A tyrosine on a β-strand is the lone aromatic residue in this binding site, where greasy side chains lie beside small, polar ones. The target is a DUF4183 domain-containing protein from Bacillales, possibly a single domain of it, and the binder is a nanobody.

Target sequence: MAASLINPNFKSKKYYVLASAGTITGSDLDLAANLFVDDNGAPITAFPNHAYFTLYINGMIQENGVATLTSSQLTILGGASLDGSDPIVLELGINF

Starting nanobody: EVQLVESGGGLVQAGGSLRLSCAASGFTFGIISDGWYRQAPGKQRVVVASIYAVDGTNYANSVKGRFTISRDNAKNTVYLQMNSLKPEDTAVYYCARDYLLDGEFHRSWGQGTQVTVSS

Predicted structure:
Amino acid sequence: MAASLINPNFKSKKYYVLASAGTITGSDLDLAANLFVDDNGAPITAFPNHAYFTLYINGMIQENGVATLTSSQLTILGGASLDGSDPIVLELGINF
Amino acid sequence: EVQLVESGGGLVQAGGSLRLSCAASGFTFGIISDGWYRQAPGKQRVVVASIYAVDGTNYANSVKGRFTISRDNAKNTVYLQMNSLKPEDTAVYYCARDYLLDGEFHRSWGQGTQVTVSS
């Protein structure tokens, strides 16, 4: 009898903000979770638990080392150099 | 799709005030932010003020304390109050709306309104 593979349940959730909403600390850009909206345009208070995250700046995917993420804040290393009008999209891969 | 129409531009003496309006029409989607941008002759378009869906504003350093962005959601209109105007503020001013459509980020622009500040 062959063992069944468990099909993982994954969803992605995307969150959106402009770079100008954040706070510059040294060379970095700090973006509190409560500045983001979800896919419906609804504000959030915290980022959900996730297996991984992917960061898009101005539509371009970024390497993982560009940012740190907690439940309350996204920090983009070197993000002080971003144009304030740059869209930032945070995609979370969520196991459920 | 969102349509944006600016108004309120014109000629004003240095030290004067103007109030720009940006009337949005079409569906109210998942709005992320609204902003005012300006483009001076021979220069690139730059953001001067932003107002976010999650209450909050941001301003370019050159306009802080002089310009105030606000929004009237009932009228679907965004305003820019410009006080203590300087000749350096002379530009075409554009409003922009950032919104989600089918899970994708979009930005729509108005046609622009001229602001000229004479010395």

All structures and binding changes here are computed predictions, not laboratory measurements. Residues are numbered sequentially along each chain, not by an antibody scheme. Every substitution is made in the nanobody, on the best design so far, called the template.

## Variant 1: position 98

In the Asp98→Glu variant, predicted recognition of the target is poorer than in the template. Asp98, in the CDR3 loop, rests against target Leu18. Glutamate keeps the charge and adds one methylene, yet the complex can no longer be modelled reliably, which suggests that space here is limited.

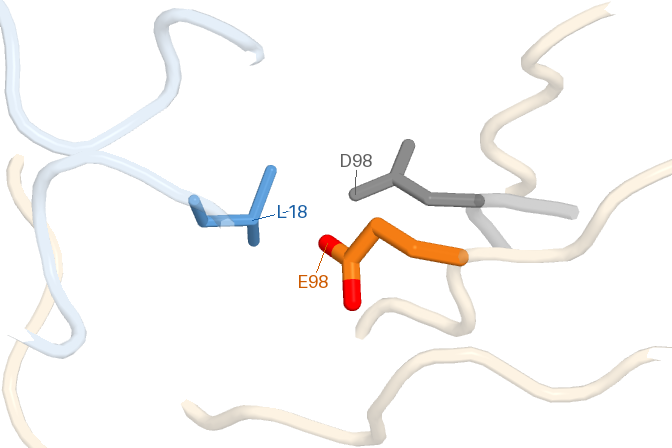
Asp98→Glu beside target Leu18, with the old side chain gray, the new one orange and the target blue. Dashes in these pictures mark polar contacts in a single prediction; only those that persist from model to model count as bonds in the text.

## Variant 2: positions 52 and 54

Tyr52→Arg with Val54→Lys is predicted to be affinity-reducing. In CDR2, Tyr52 lies against target Leu18 and Ala21 and hydrogen-bonds to Ser20 and Ala21, while Val54 touches target Pro43. The variant finds no dependable placement. Long, charged side chains may suit these largely nonpolar partners poorly, although neither substitution is tested alone.

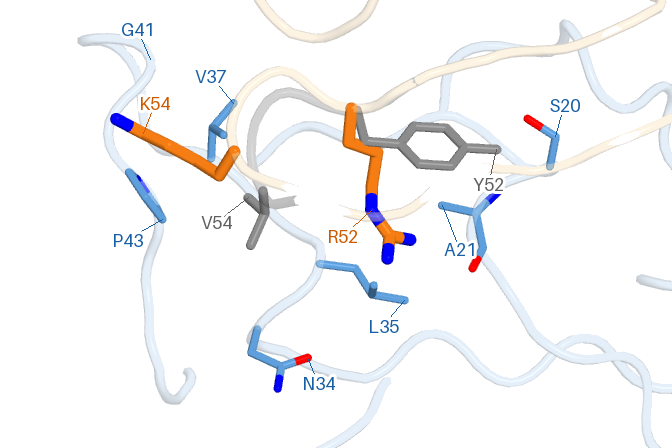
Tyr52→Arg and Val54→Lys, overlaid on the template's pose, near target Ser20, Ala21 and Pro43.

## Variant 3: positions 30, 32 and 98

With Gly30→Asn, Ile32→Met and Asp98→Phe, modelled binding trails the template's by far. In CDR1, Gly30 grazes target Asn40 and Gly41, and Ile32 meets the site's tyrosine, Tyr16. The new contacts are uncertain, but a phenyl ring crowding target Leu18 would fit the earlier glutamate result.

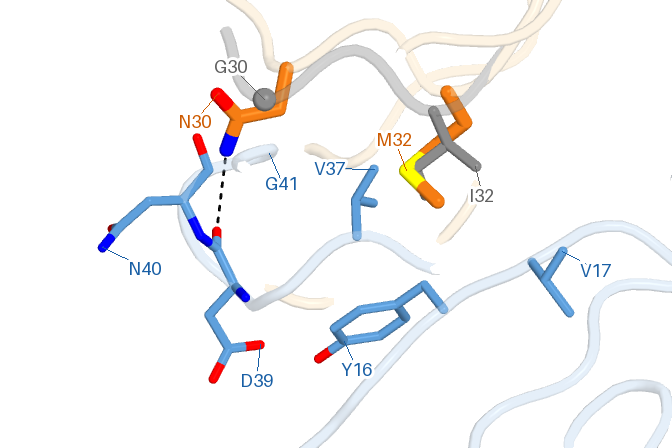
Ile32→Met and Gly30→Asn near target Tyr16, Val37, Asn40 and Gly41.

## Variant 4: positions 32 and 107

If Ile32→Leu and Arg107→Lys are made, binding is expected to stay about the same. Leu32 reaches target Val37 as well as Tyr16, but Lys107 lacks the arginine's hydrogen bond to the target's Ser85 backbone. The nanobody shifts, gaining contact with target Asn34 and Leu35, while its framework Tyr37 leaves Ser85 and its Tyr52 loses some hydrogen bonding. Gains and losses appear to cancel, and the starting design remains the template.

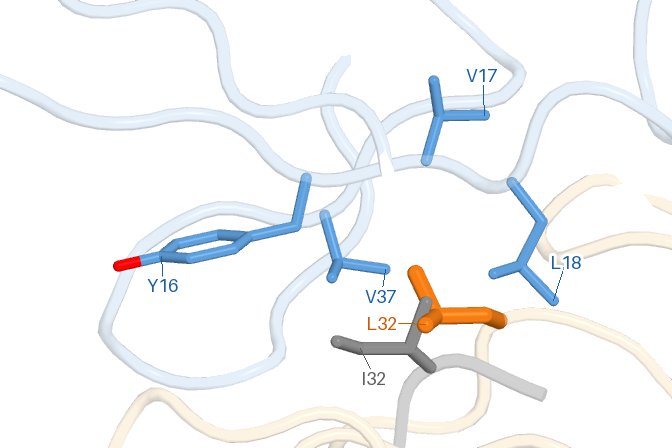
Ile32→Leu among target Tyr16, Val17, Leu18 and Val37.

## Variant 5: positions 30, 58 and 107

In the variant with Gly30→Thr, Asn58→Tyr and Arg107→Trp, predicted recognition is much poorer. Asn58 and Arg107 hydrogen-bond to the target backbone at Ser20 and Ser85, respectively, and Gly30 skims a target loop. Bulky rings may be unable to replace those bonds, but no trustworthy structure emerges to settle the cause.

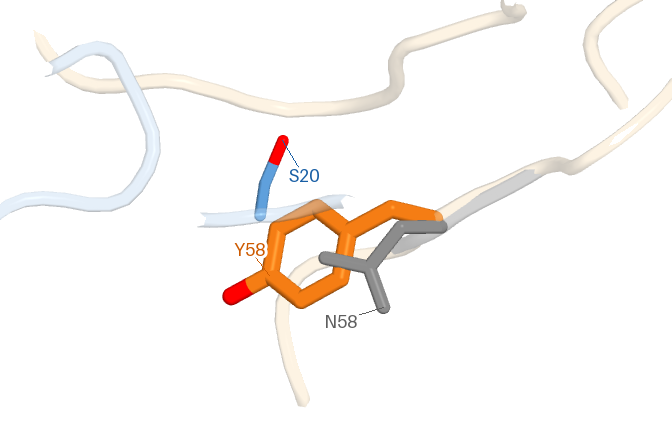
Asn58→Tyr, overlaid on the template's pose, beside target Ser20.

## Variant 6: positions 32 and 58

Ile32→Leu with Asn58→Lys is predicted to be affinity-enhancing, and both enter the template. Leu32 again spans target Tyr16 and Val37. Where Asn58 bonds to the target backbone at Ser20, the longer lysine also reaches Gly22; its ammonium group is a natural partner for carbonyl oxygens.

The nanobody shifts, bringing its Val54 onto target Asn34 while giving up its Tyr37 contact and some Tyr52 hydrogen bonds. Since Leu32 also appears in the neutral variant 4, lysine is the likelier contributor, though it is not isolated.

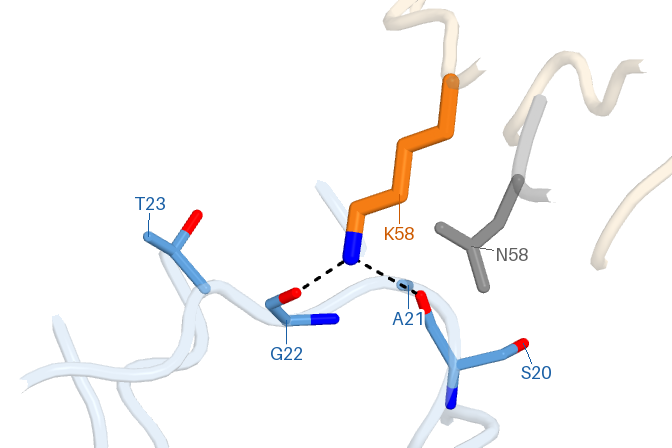
Asn58→Lys beside target Ser20, Ala21, Gly22 and Thr23.

## Variant 7: positions 33, 58 and 103

Computed binding by the Ser33→Ala, Lys58→Leu and Gly103→Glu variant falls far behind the template's. Ser33 and Gly103 only brush target Leu18 and Tyr16, respectively, whereas Lys58 donates hydrogen bonds that a leucine side chain cannot. That loss, or crowding by glutamate, could explain why no clear binding mode is found.

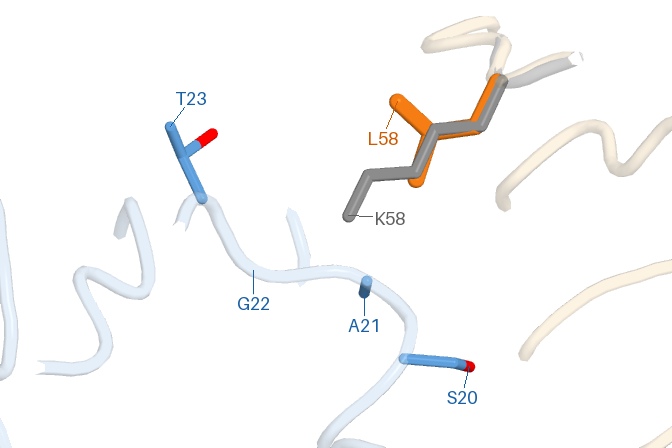
Lys58→Leu, overlaid on the template's pose, near target Ser20 through Thr23.

## Variant 8: positions 54, 58 and 101

If Val54→Gly, Lys58→Asn and Leu101→Arg are made, predicted binding is essentially untouched. Asn58 makes no lasting contact, so the lysine's bonds are lost. However, Gly54 trades side-chain packing for a backbone-to-backbone hydrogen bond with target Asn34, and Tyr52 moves its packing from target Ser20 to Leu35, perhaps compensating. Neither residue at 101 engages the target steadily. The template is kept.

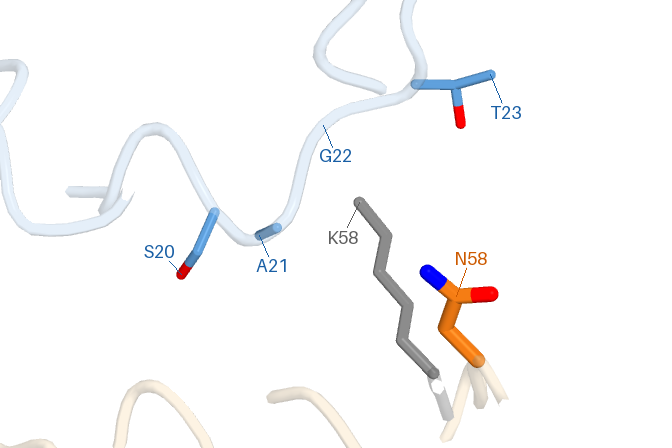
Lys58→Asn beside target Ser20, Ala21, Gly22 and Thr23.

## Variant 9: positions 32 and 103

In the Leu32→Phe and Gly103→Ile variant, modelled recognition is far poorer. Leu32 fits against target Tyr16 and Val37, and Gly103 sits at the edge of the same tyrosine. Enlarging both may overfill the space around that ring, though the variant's placement is too uncertain to tell.

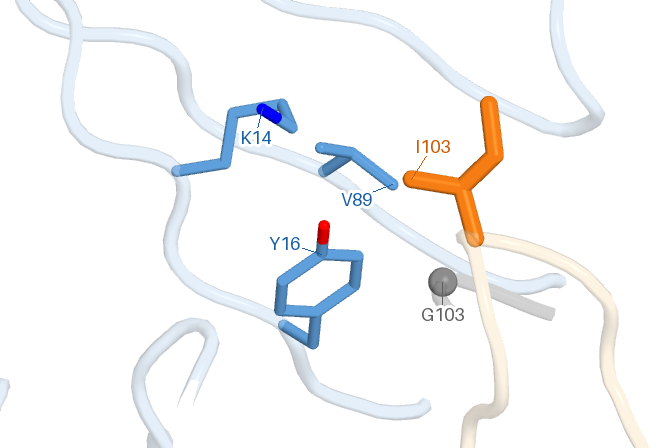
Gly103→Ile, overlaid on the template's pose, near target Lys14, Tyr16 and Val89.

## Variant 10: positions 31, 58 and 98

Together, Ile31→Phe, Lys58→Met and Asp98→Phe are predicted to be strongly affinity-reducing, and they yield no reliable complex. Ile31 makes only glancing contact with target Val37. More plausible causes are methionine, which lacks lysine's hydrogen-bonding tip, and the extra bulk beside target Leu18.

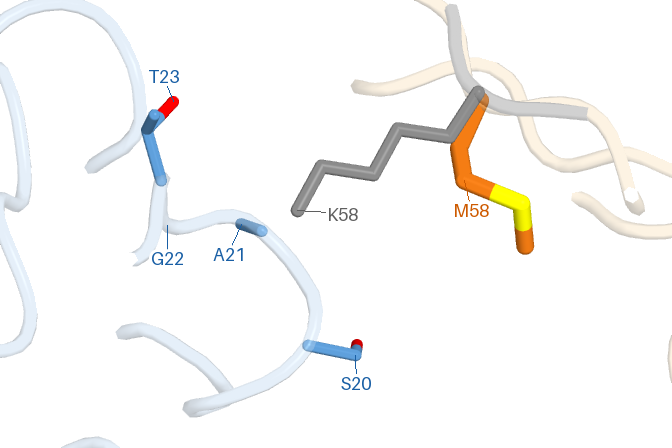
Lys58→Met, overlaid on the template's pose, near target Ser20 through Thr23.

## Variant 11: positions 52 and 98

Predicted binding by the Tyr52→Leu and Asp98→Val variant trails the template's by a wide margin. Tyr52 covers target Ser20 and Ala21 and bonds to the Ser20 backbone, and leucine offers neither its ring nor its hydroxyl. Valine removes a charge and adds branching near target Leu18. With the new geometry unresolved, either could be responsible.

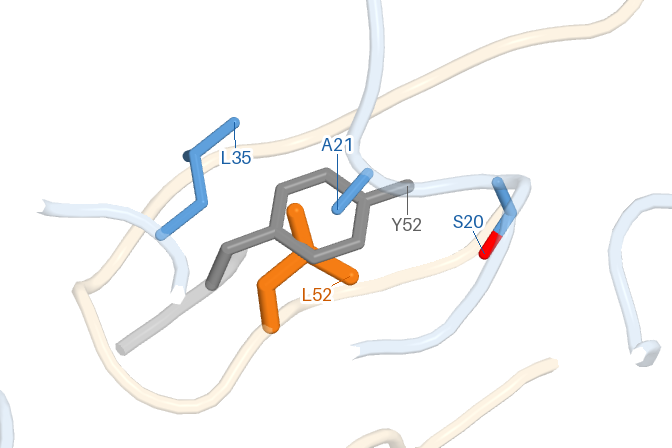
Tyr52→Leu near target Ser20, Ala21 and Leu35.

## Variant 12: positions 30 and 52

If Gly30→Thr and Tyr52→Leu are made, binding is expected to be severely compromised. Asp98 is intact this time, yet the nanobody again lacks a convincing orientation. This points toward the loss of Tyr52, although threonine could also disturb the loop where Gly30 lightly touches target Gly41.

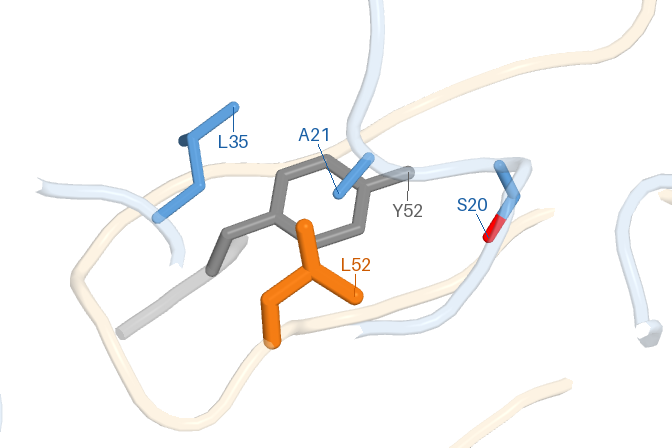
Tyr52→Leu in this variant, with target Ser20, Ala21 and Leu35.

## Variant 13: positions 29, 32 and 98

In the variant with Phe29→Ser, Leu32→Trp and Asp98→Tyr, computed recognition is much poorer, and the new contacts cannot be assigned. Phe29 has no stable target partner, but Leu32 and Asp98 meet the target strand carrying Tyr16 and Leu18. Large aromatics probably fit badly at these positions.

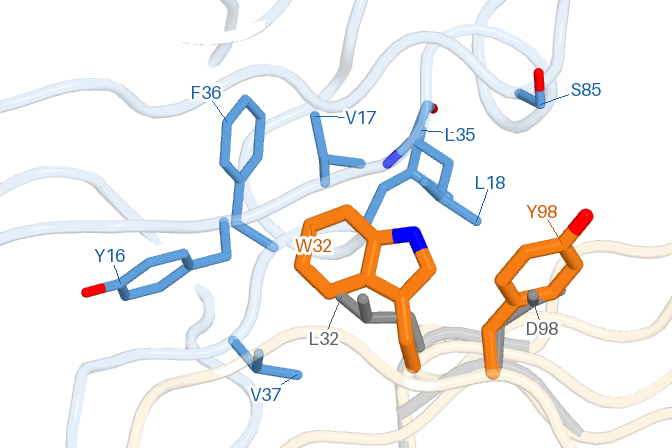
Leu32→Trp and Asp98→Tyr, overlaid on the template's pose, near target Tyr16, Leu18 and Val37.

## Variant 14: position 56

Gly56→Val is predicted to be affinity-enhancing and joins the template. Glycine makes no persistent contact, whereas valine settles against target Leu35, plausibly burying nonpolar surface. Elsewhere, Leu32 gains target Leu18, Ala53 meets target Pro43, and Tyr52 recovers a hydrogen bond to target Ser20. Because this substitution comes alone, the gain can be credited to it.

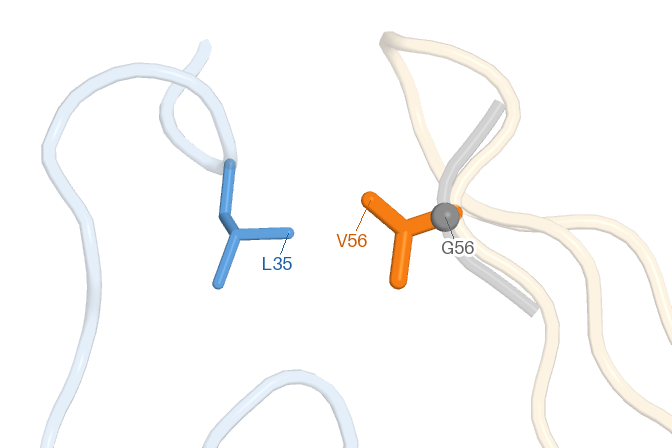
Gly56→Val beside target Leu35.

## Variant 15: positions 53 and 107

Modelled binding by the Ala53→Pro and Arg107→Lys variant surpasses the template's, and both substitutions are carried forward. Position 53 switches from target Pro43 to Leu35, joining Val56 there, and proline may also stiffen CDR2. Position 107 has no steady contact before or after, so proline is the more likely cause, although the pair is not separated.

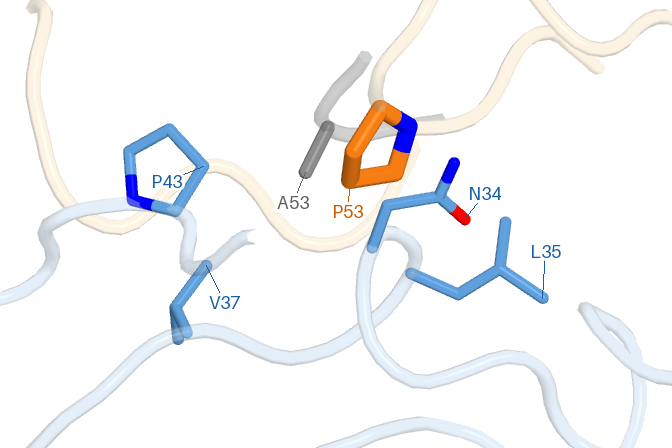
Ala53→Pro among target Asn34, Leu35, Val37 and Pro43.

## Variant 16: positions 29, 54 and 101

If Phe29→Ser, Val54→Ala and Leu101→Arg are made, binding is expected to improve, so all three are kept. The smaller Ala54 still touches target Asn34, while positions 29 and 101 remain without consistent partners. The contacts do not explain this gain.

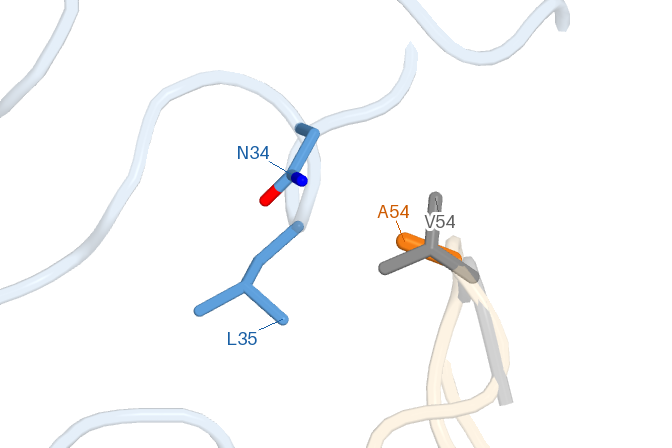
Val54→Ala beside target Asn34 and Leu35.

## What this target wants

Variant 16 is the best design overall, with a confidently modelled interface and predicted binding far better than the starting nanobody's. It carries Phe29→Ser, Ile32→Leu, Ala53→Pro, Val54→Ala, Gly56→Val, Asn58→Lys, Leu101→Arg and Arg107→Lys.

Final nanobody: EVQLVESGGGLVQAGGSLRLSCAASGFTSGILSDGWYRQAPGKQRVVVASIYPADVTKYANSVKGRFTISRDNAKNTVYLQMNSLKPEDTAVYYCARDYLRDGEFHKSWGQGTQVTVSS

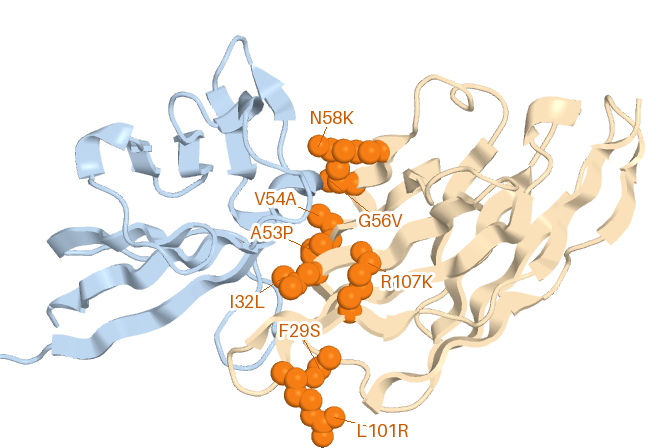
The final complex, with the target pale blue, the nanobody pale orange and side chains that differ from the start as orange spheres.

The predictions favor hydrophobic cover for target Tyr16, Leu18 and Val37, shared among the binder's Leu32, Leu100 and Phe105, with Phe105 extending to target Pro87 and Val89. They also favor compact nonpolar residues in CDR2: Pro53 and Val56 against target Leu35, and Ala54 against target Asn34.

The target's Ser20 to Gly22 stretch suits hydrogen-bond donors, here Tyr52 and Lys58, although asparagine at 58 is tolerated in one combination. The binder's Asp98 is best left beside target Leu18, as is its Gly30, whose backbone bonds to target Gly41.

The predictions disfavor replacing Tyr52 or Asp98, placing aromatics at 32, making 58 nonpolar, and enlarging Gly30 or Gly103. Apart from Asp98→Glu, these warnings rest on combined substitutions, so each is an inference.